A lysine near the end of a helix, just ahead of a proline-bearing loop, marked the site on this target, the Lrp/AsnC ligand binding domain-containing protein of a Chloroflexota bacterium. The binder was an antibody Fv. All structures and binding effects described here came from computation, and none was measured.

Target sequence: MATKAYVLLTTEPAKTKAIIAKMTKVPGVREANEVLGPYDVVLELEIERLEEMTDILRKSIRPVDGVLSTLTCVTMKPV

Starting design: VH: EVQLQQSGPELVKPGASVKISCKASGYFSYSYEHNWVKQSHGKSLEWIGNIQQKDDYISYNQKFKGKATLTVDKSSTTAYMELRSLTSEDSAVYYCTRWDGKSGNTFYWGQGTTLTVSS VL: DIVMTQSHKFMSTSVGDRVSITCKASQDVILYYAWYQQKPGQSPKLLIYSTTKLHTGVPDRFTGSGSGTDFTFTISSVQAEDLAVYYCQQYFTDTHTFGGGTKLEIK

Predicted starting complex, target first:
Amino acid sequence: MATKAYVLLTTEPAKTKAIIAKMTKVPGVREANEVLGPYDVVLELEIERLEEMTDILRKSIRPVDGVLSTLTCVTMKPV
Amino acid sequence: EVQLQQSGPELVKPGASVKISCKASGYFSYSYEHNWVKQSHGKSLEWIGNIQQKDDYISYNQKFKGKATLTVDKSSTTAYMELRSLTSEDSAVYYCTRWDGKSGNTFYWGQGTTLTVSS
Amino acid sequence: DIVMTQSHKFMSTSVGDRVSITCKASQDVILYYAWYQQKPGQSPKLLIYSTTKLHTGVPDRFTGSGSGTDFTFTISSVQAEDLAVYYCQQYFTDTHTFGGGTKLEIK
């Protein structure tokens, strides 16, 4: 079963929708939503292995023009 | 299983317009990207543009701005492409595609719509 | 626009052979890169996206690799049903672009 994670993005305001369009094709990304608050976009990811997260962030998310910062939240397993 | 069904072949005169439809059937998730691709006989694929159903965000290949107009009817999950001011250079097979990240990053192609522009 | 160049328009091979098709992008496309197969009379089908990820249901004899601007699609053991035209595509920029295609012929 996959590991579920959320990646919160801050983006350049004019580029948010273009960034969302790119993020929907990143491996493991199940949803990309524009949000109100201190972040601009929330990505929902399901990945097979947690170690894949570093590659996804470094190679597919952070290099995209207009992505200013990322914050990764990996879900905890229920008790 | 999701399948994309495109409208049937069109034979039209130069100067006319045509609207090609692309309808998803089967079950599906909530966030879709629809792409349109042109393939002239014996030639490579050309990307025309995409439309994000959720956000109504549209991106066009510059070559097709003014030629193509993309729309989506969210209630029927049907994407449309209108081609205007048709010439013989517009004769091609046109494909729609659909990306669905929610359903495990699944990508679908329609069967194609043949457009023939002839006097 | 980013130009995608497939250096070979045609390639001949035999069943069981290993074959590789190359594609060059005119600019770095990160990992926003895909390979498609189009069999005669059919719509194209996605084989590989994000440079190395197999699309659902694609056999593992198909692989993708590459870095920078140089990308490779490989069939490890060609089968008769692999007769097709293979296209590379970048989808990094707002205008997505395809390569010219490589037709794989099987002896």

Heavy- and light-chain residues carry the prefixes H: and L:, and target residues have none. Numbering is sequential along each chain.

At the start, that lysine, Lys25, formed a salt bridge with H:Glu33 and lay against H:Trp99 and L:Tyr91. The heavy chain also reached the helix around Ala21 and the strand from Arg30 to Asn33. The light chain covered Lys22, Val26, Pro27 and the stretch from Lys59 to Val64.

The first candidate, L:Tyr49Gln, was predicted to be destabilizing for binding. This framework tyrosine had rested on Pro27, and with glutamine the complex could not be modelled with confidence. Aromatic rings stack well on proline, which a flexible amide probably could not imitate. The replacement was dropped.

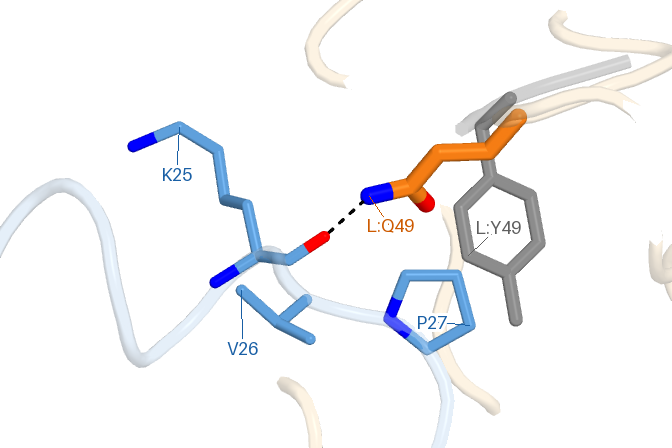
L:Tyr49Gln near Lys25, Val26 and Pro27, with the old side chain in gray, the new one in orange and target residues in blue. These views use one predicted model apiece and draw its polar contacts as dashes; the description keeps to bonds found in a majority of the models.

The H:Tyr30Lys variant kept about the same predicted affinity. Neither side chain at this CDR-H1 position touched the target consistently. Elsewhere, H:Asp55 gained a hydrogen bond to Lys17 while CDR-H3 lost bonds to Val29 and Arg30. The starting design remained the best design so far.

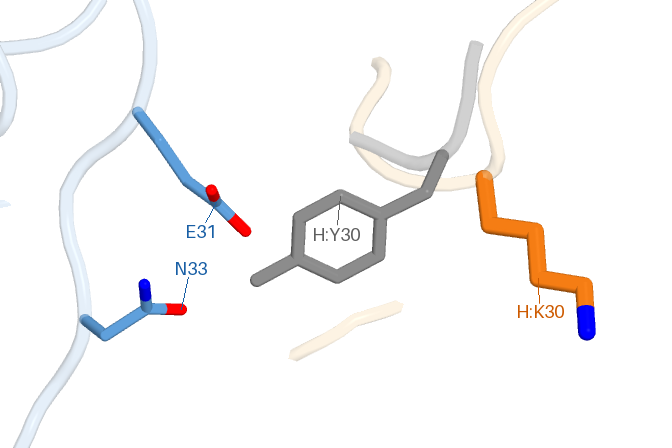
H:Tyr30Lys with Glu31 and Asn33.

With H:Gly104Ser in place, the modelled binder plausibly bound about as well as before. The CDR-H3 glycine had only grazed Arg30, and serine found no lasting partner. H:Lys102 and H:Asn105 lost some contacts while H:Asp55 gained a bond to Lys17. Serine was not retained.

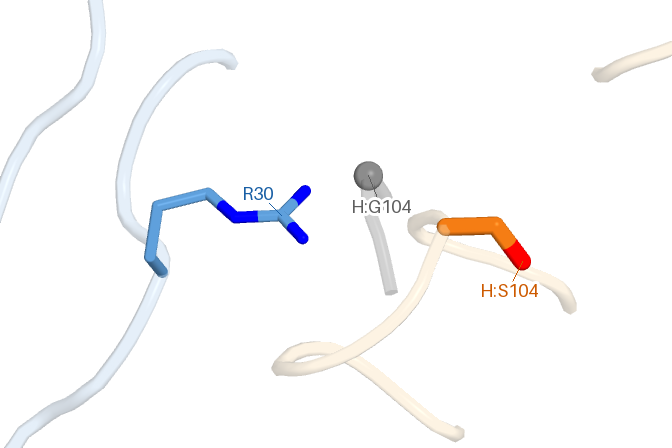
H:Gly104Ser with Arg30.

Candidate L:Tyr91Glu was predicted to be strongly affinity-lowering and was discarded. The CDR-L3 tyrosine had packed against Lys25, and glutamate left no reliable binding arrangement. An acid might seem a natural partner for lysine, but Lys25 already had H:Glu33. Its long hydrocarbon stem probably needed the cover of a ring more than its tip needed another charge.

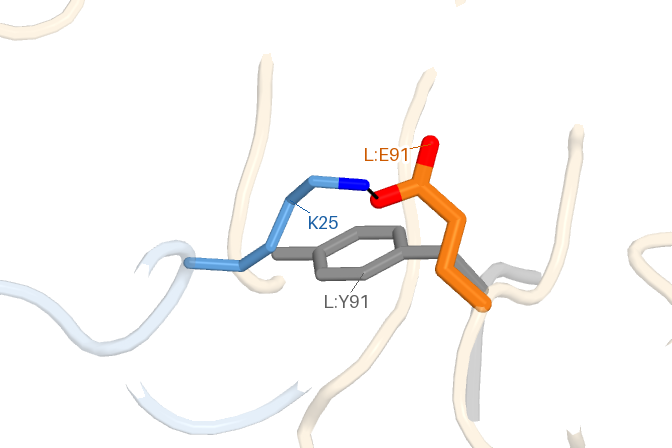
L:Tyr91Glu with Lys25.

All told, the L:Ile30Leu variant was expected to bind more strongly. Isoleucine in CDR-L1 had touched Pro63, whereas leucine, which branches farther from the backbone, also reached Val64 and apparently fitted this nonpolar patch better. At Lys22, packing by L:Phe92 appeared and the salt bridge from L:Asp94 disappeared. This became the best design so far.

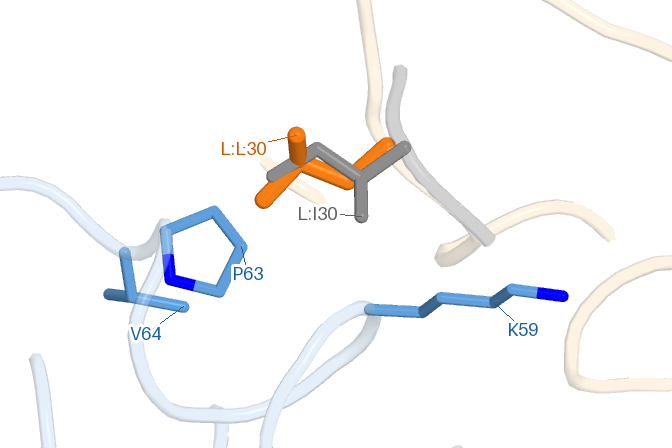
L:Ile30Leu with Lys59, Pro63 and Val64.

The next candidate combined H:Trp99Tyr, H:Asn105Leu, L:Ser50Arg and L:Phe92Pro, and the computed verdict was strongly destabilizing for binding. No trustworthy model of the complex emerged. The original residues had all engaged the target: H:Trp99 at Thr24 and Lys25, H:Asn105 from Gly28 to Arg30, L:Ser50 at Pro27 and L:Phe92 at Lys22. Leucine cannot make asparagine's side-chain hydrogen bonds, and proline restricts the backbone, but no single replacement could be blamed. All were dropped.

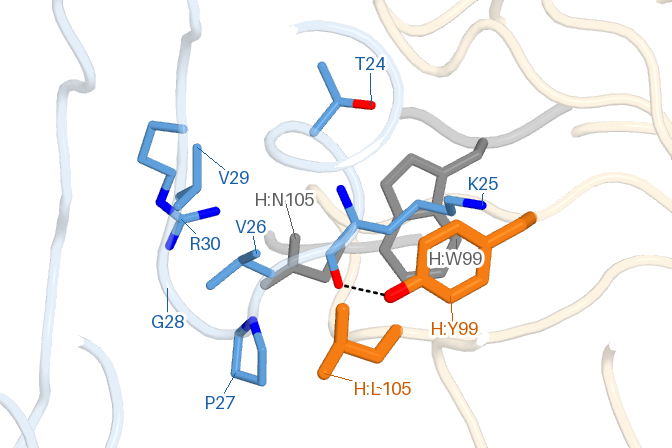
H:Asn105Leu and H:Trp99Tyr with the target stretch from Thr24 to Arg30.

The L:Tyr32Leu variant lost a great deal of predicted affinity. This CDR-L1 tyrosine had nestled against Lys22, Val26 and Val64 and hydrogen-bonded to the Ser60 backbone. Leucine only brushed Lys22 and the residues from Lys25 to Pro27, and other contacts with Pro27 and Arg30 fell away. It was probably too short to fill the space, so tyrosine stayed.

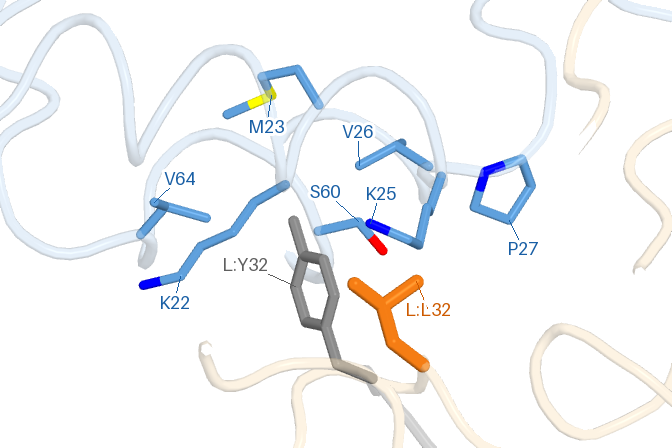
L:Tyr32Leu with Lys22, Val26, Pro27, Ser60 and Val64.

With L:Tyr32Phe, the modelled binder plausibly bound worse. Phenylalanine preserved the packing on Lys22, Val26 and Val64 but had no hydroxyl for the Ser60 backbone. Its smaller penalty compared with leucine suggested that the ring did much of the work, with the hydrogen bond adding something in this design. Tyrosine again stayed.

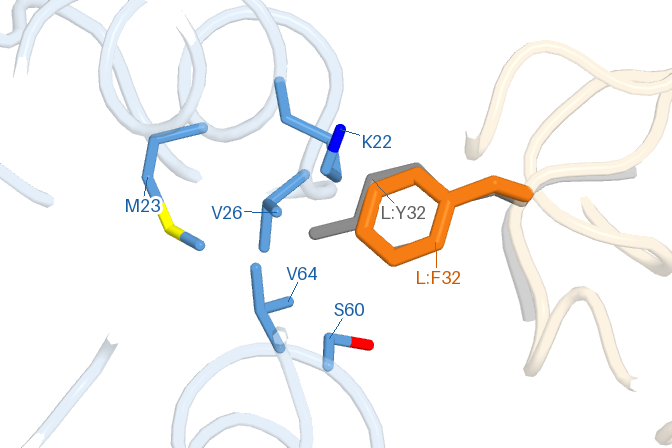
L:Tyr32Phe with Lys22, Val26, Ser60 and Val64.

Candidate L:Leu30Gln was classed as sharply affinity-lowering in the predictions. Glutamine still met Pro63 but not Val64, and both the L:Phe92 packing on Lys22 and the H:Asn105 bond to Arg30 were lost. A polar amide was presumably a poor match for proline and valine, which offer it no side-chain hydrogen bonds. Leucine was kept.

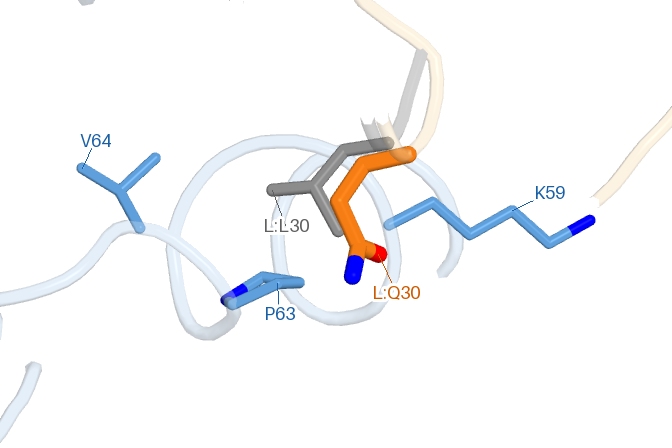
L:Leu30Gln with Lys59, Pro63 and Val64.

On balance, the L:Tyr49His variant was expected to bind more weakly and was set aside. Histidine failed to hold tyrosine's contact with Pro27. Together with the glutamine result, this suggested that the proline was best covered from here by a large, mostly nonpolar ring.

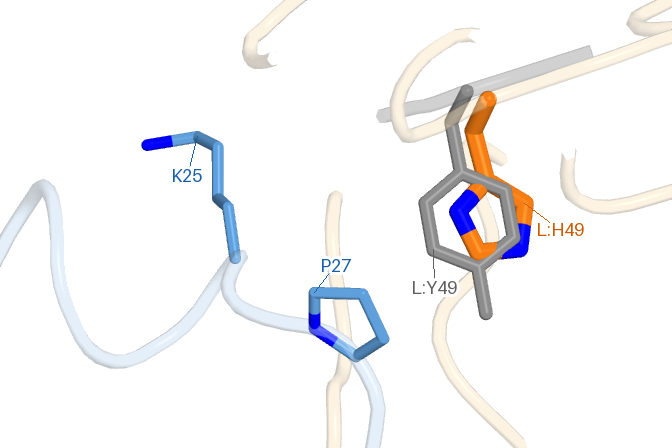
L:Tyr49His with Lys25 and Pro27.

For H:Asp55Tyr, the computed verdict was stabilizing for binding. The CDR-H2 aspartate had scarcely reached Lys17. Tyrosine packed against Ile20, Thr24 and Ala32, between helix and strand, and hydrogen-bonded to the Ala32 backbone. H:Lys54 gave up its own bond to Ala32 and formed a salt bridge with Glu31. Covering this largely nonpolar surface probably explained the gain, and the candidate became the best design so far.

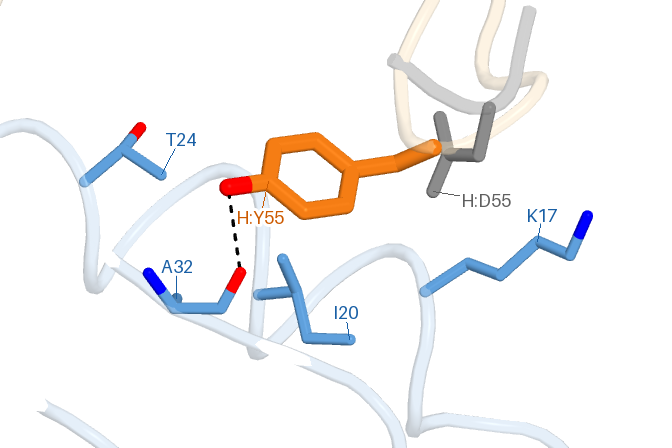
H:Asp55Tyr with Lys17, Ile20, Thr24 and Ala32.

Tried on this new background, the L:Tyr32Phe variant lost predicted affinity. The ring still lay against Lys22, Val26 and Val64, but contact with Ser60 vanished, including the backbone hydrogen bond. H:Asn105 also lost its bond to Gly28. Renewed packing of L:Leu30 on Val64 evidently did not compensate, and tyrosine was kept.

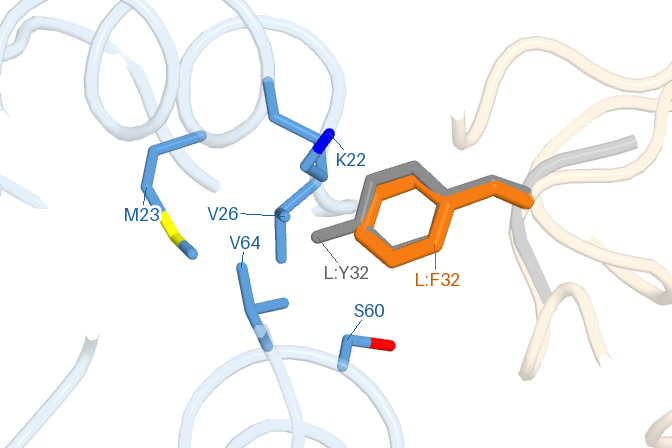
L:Tyr32Phe in the design carrying H:Tyr55, with Lys22, Val26, Ser60 and Val64.

With L:Ser50Pro in place, the modelled binder plausibly bound far worse. Both residues touched Pro27 from CDR-L2, so the local contact did not explain the result. Farther away, H:Glu33 lost packing on Lys25, H:Lys54 its bond to Asn33 and H:Lys102 its salt bridge with Glu31. Proline's rigid backbone may have disturbed how the Fv sat. Serine stayed.

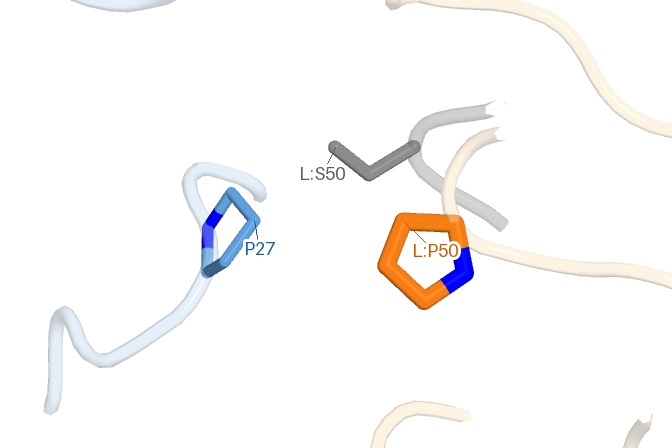
L:Ser50Pro with Pro27.

A candidate combining H:Lys54Arg, H:Gly101Phe, H:Ser103Tyr and L:Tyr32Phe was predicted to be affinity-enhancing. H:Arg54 kept lysine's links to Glu31 and Asn33. H:Phe101 packed on Thr24 and Arg30, which glycine had only skimmed, and H:Tyr103 lightly touched Arg30 where serine had lacked a steady partner. L:Phe32 kept its ring packing but lost Ser60, while H:Gln52 gained a hydrogen bond to Thr24.

The added surface of H:Phe101 was one possible source of the gain, but no heavy-chain replacement in this set was tested alone. All four replacements were carried forward in the best design so far.

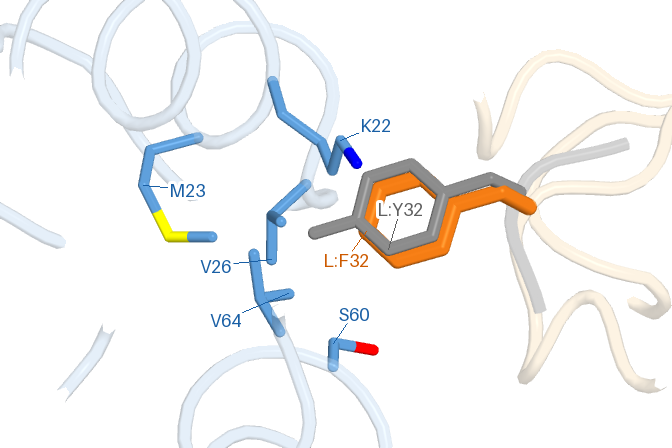
L:Tyr32Phe within the combined candidate, with Lys22, Val26, Ser60 and Val64.

Overall, the L:Phe92Glu variant was expected to bind much as before. The CDR-L3 backbone kept its hydrogen bond to Lys22, while the side chain exchanged packing on that lysine for a salt bridge. The two ways of engaging it seemed roughly equivalent here, and phenylalanine was retained.

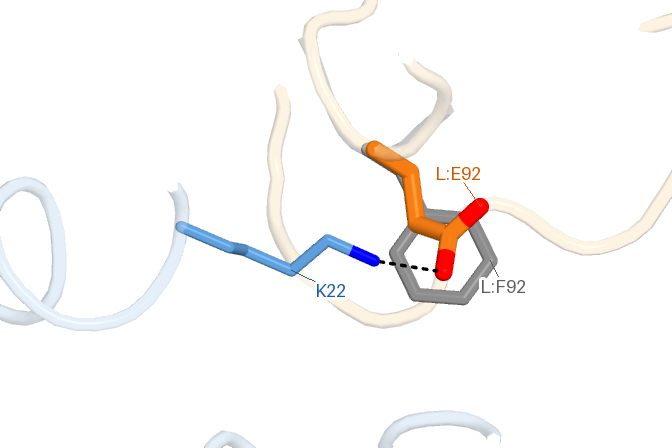
L:Phe92Glu with Lys22.

Candidate H:Thr106Ser was computed to be neutral for binding and was not adopted. Neither residue at this CDR-H3 position made a persistent target contact, so removing a methyl group presumably mattered little.

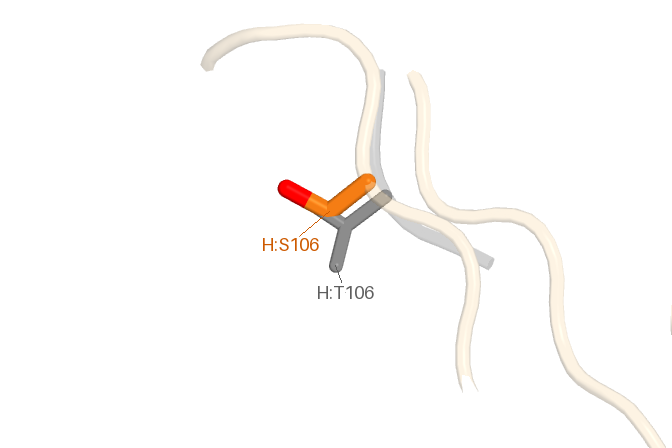
H:Thr106Ser, with no target residue near enough to be drawn.

The variant carrying H:Asp56Gly, H:Lys102Gly, H:Asn105Trp and L:His96Tyr lost much of its predicted affinity. The glycines removed the salt bridges from H:Asp56 to Lys17 and from H:Lys102 to Glu31. H:Trp105 leaned on Lys25 instead of making asparagine's bonds to Gly28 and Arg30. L:Tyr96 hydrogen-bonded to Lys25, which histidine had hardly touched.

The Fv also shifted, taking H:Tyr55 from Thr24 toward Lys17 and Glu34 and separating H:Arg54 from Glu31. The lost polar anchors probably outweighed the new contacts, although the individual effects could not be separated. None of the replacements was kept.

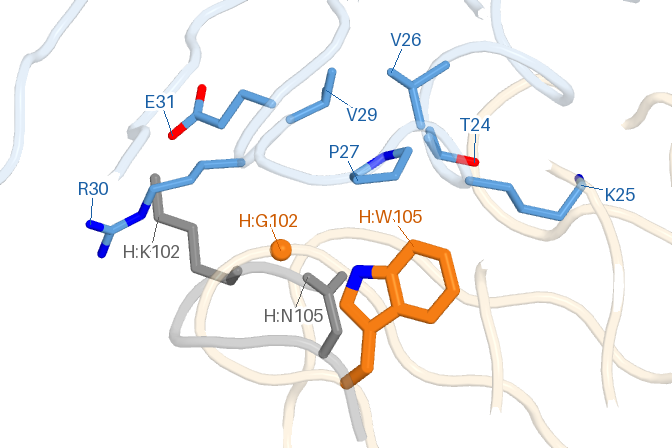
H:Asn105Trp and H:Lys102Gly with Lys25, Val29, Arg30 and Glu31.

With L:Phe32Tyr in place, the modelled binder plausibly bound about the same. Tyrosine retained the ring packing and restored contact with Ser60, including the backbone hydrogen bond. The contacts did not explain why a hydroxyl that had seemed useful earlier now brought no clear benefit. Phenylalanine stayed.

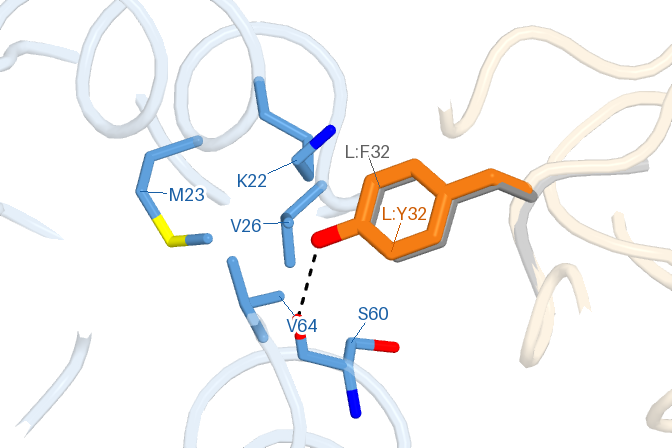
L:Phe32Tyr with Lys22, Val26, Ser60 and Val64.

The best design overall carried H:Lys54Arg, H:Asp55Tyr, H:Gly101Phe, H:Ser103Tyr, L:Ile30Leu and L:Tyr32Phe. It was predicted to bind far better than the starting design, with a confidently modelled interface.

Final design: VH: EVQLQQSGPELVKPGASVKISCKASGYFSYSYEHNWVKQSHGKSLEWIGNIQQRYDYISYNQKFKGKATLTVDKSSTTAYMELRSLTSEDSAVYYCTRWDFKYGNTFYWGQGTTLTVSS VL: DIVMTQSHKFMSTSVGDRVSITCKASQDVLLFYAWYQQKPGQSPKLLIYSTTKLHTGVPDRFTGSGSGTDFTFTISSVQAEDLAVYYCQQYFTDTHTFGGGTKLEIK

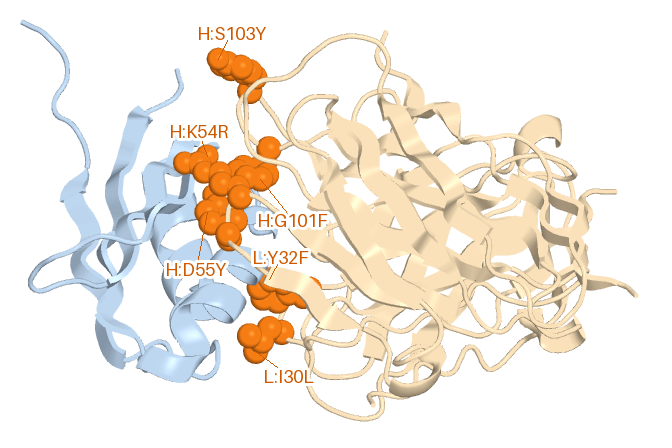
The whole final complex, with the target in pale blue, the binder in pale orange and side chains that differ from the start as orange spheres.

For this target, the predictions favored aromatic cover over nonpolar surfaces and lysine stems: L:Tyr91 on Lys25, L:Tyr49 on Pro27, and H:Tyr55 on Ile20, Thr24 and Ala32. The space beside Lys22, Val26 and Val64 called for a ring at position L:32, where tyrosine was preferred in earlier designs and matched phenylalanine in the final one. Leucine was the best residue tried at L:30, beside Pro63. H:Phe101 on Thr24 and Arg30 was favored only as part of a combination.

Around this packing, the best model held complementary charges, with H:Glu33 at Lys25, H:Asp56 at Lys17, and H:Arg54 and H:Lys102 at Glu31. H:Trp99 and H:Asn105 supplied hydrogen bonds to the target backbone. None of these roles was isolated by removing the interaction alone. Positions H:30, H:104, H:106 and L:92 tolerated the single replacements tried. The predictions argued against smaller or more polar residues at L:49 and L:91, leucine at L:32, glutamine at L:30, proline at L:50, and stripping several polar anchors at once.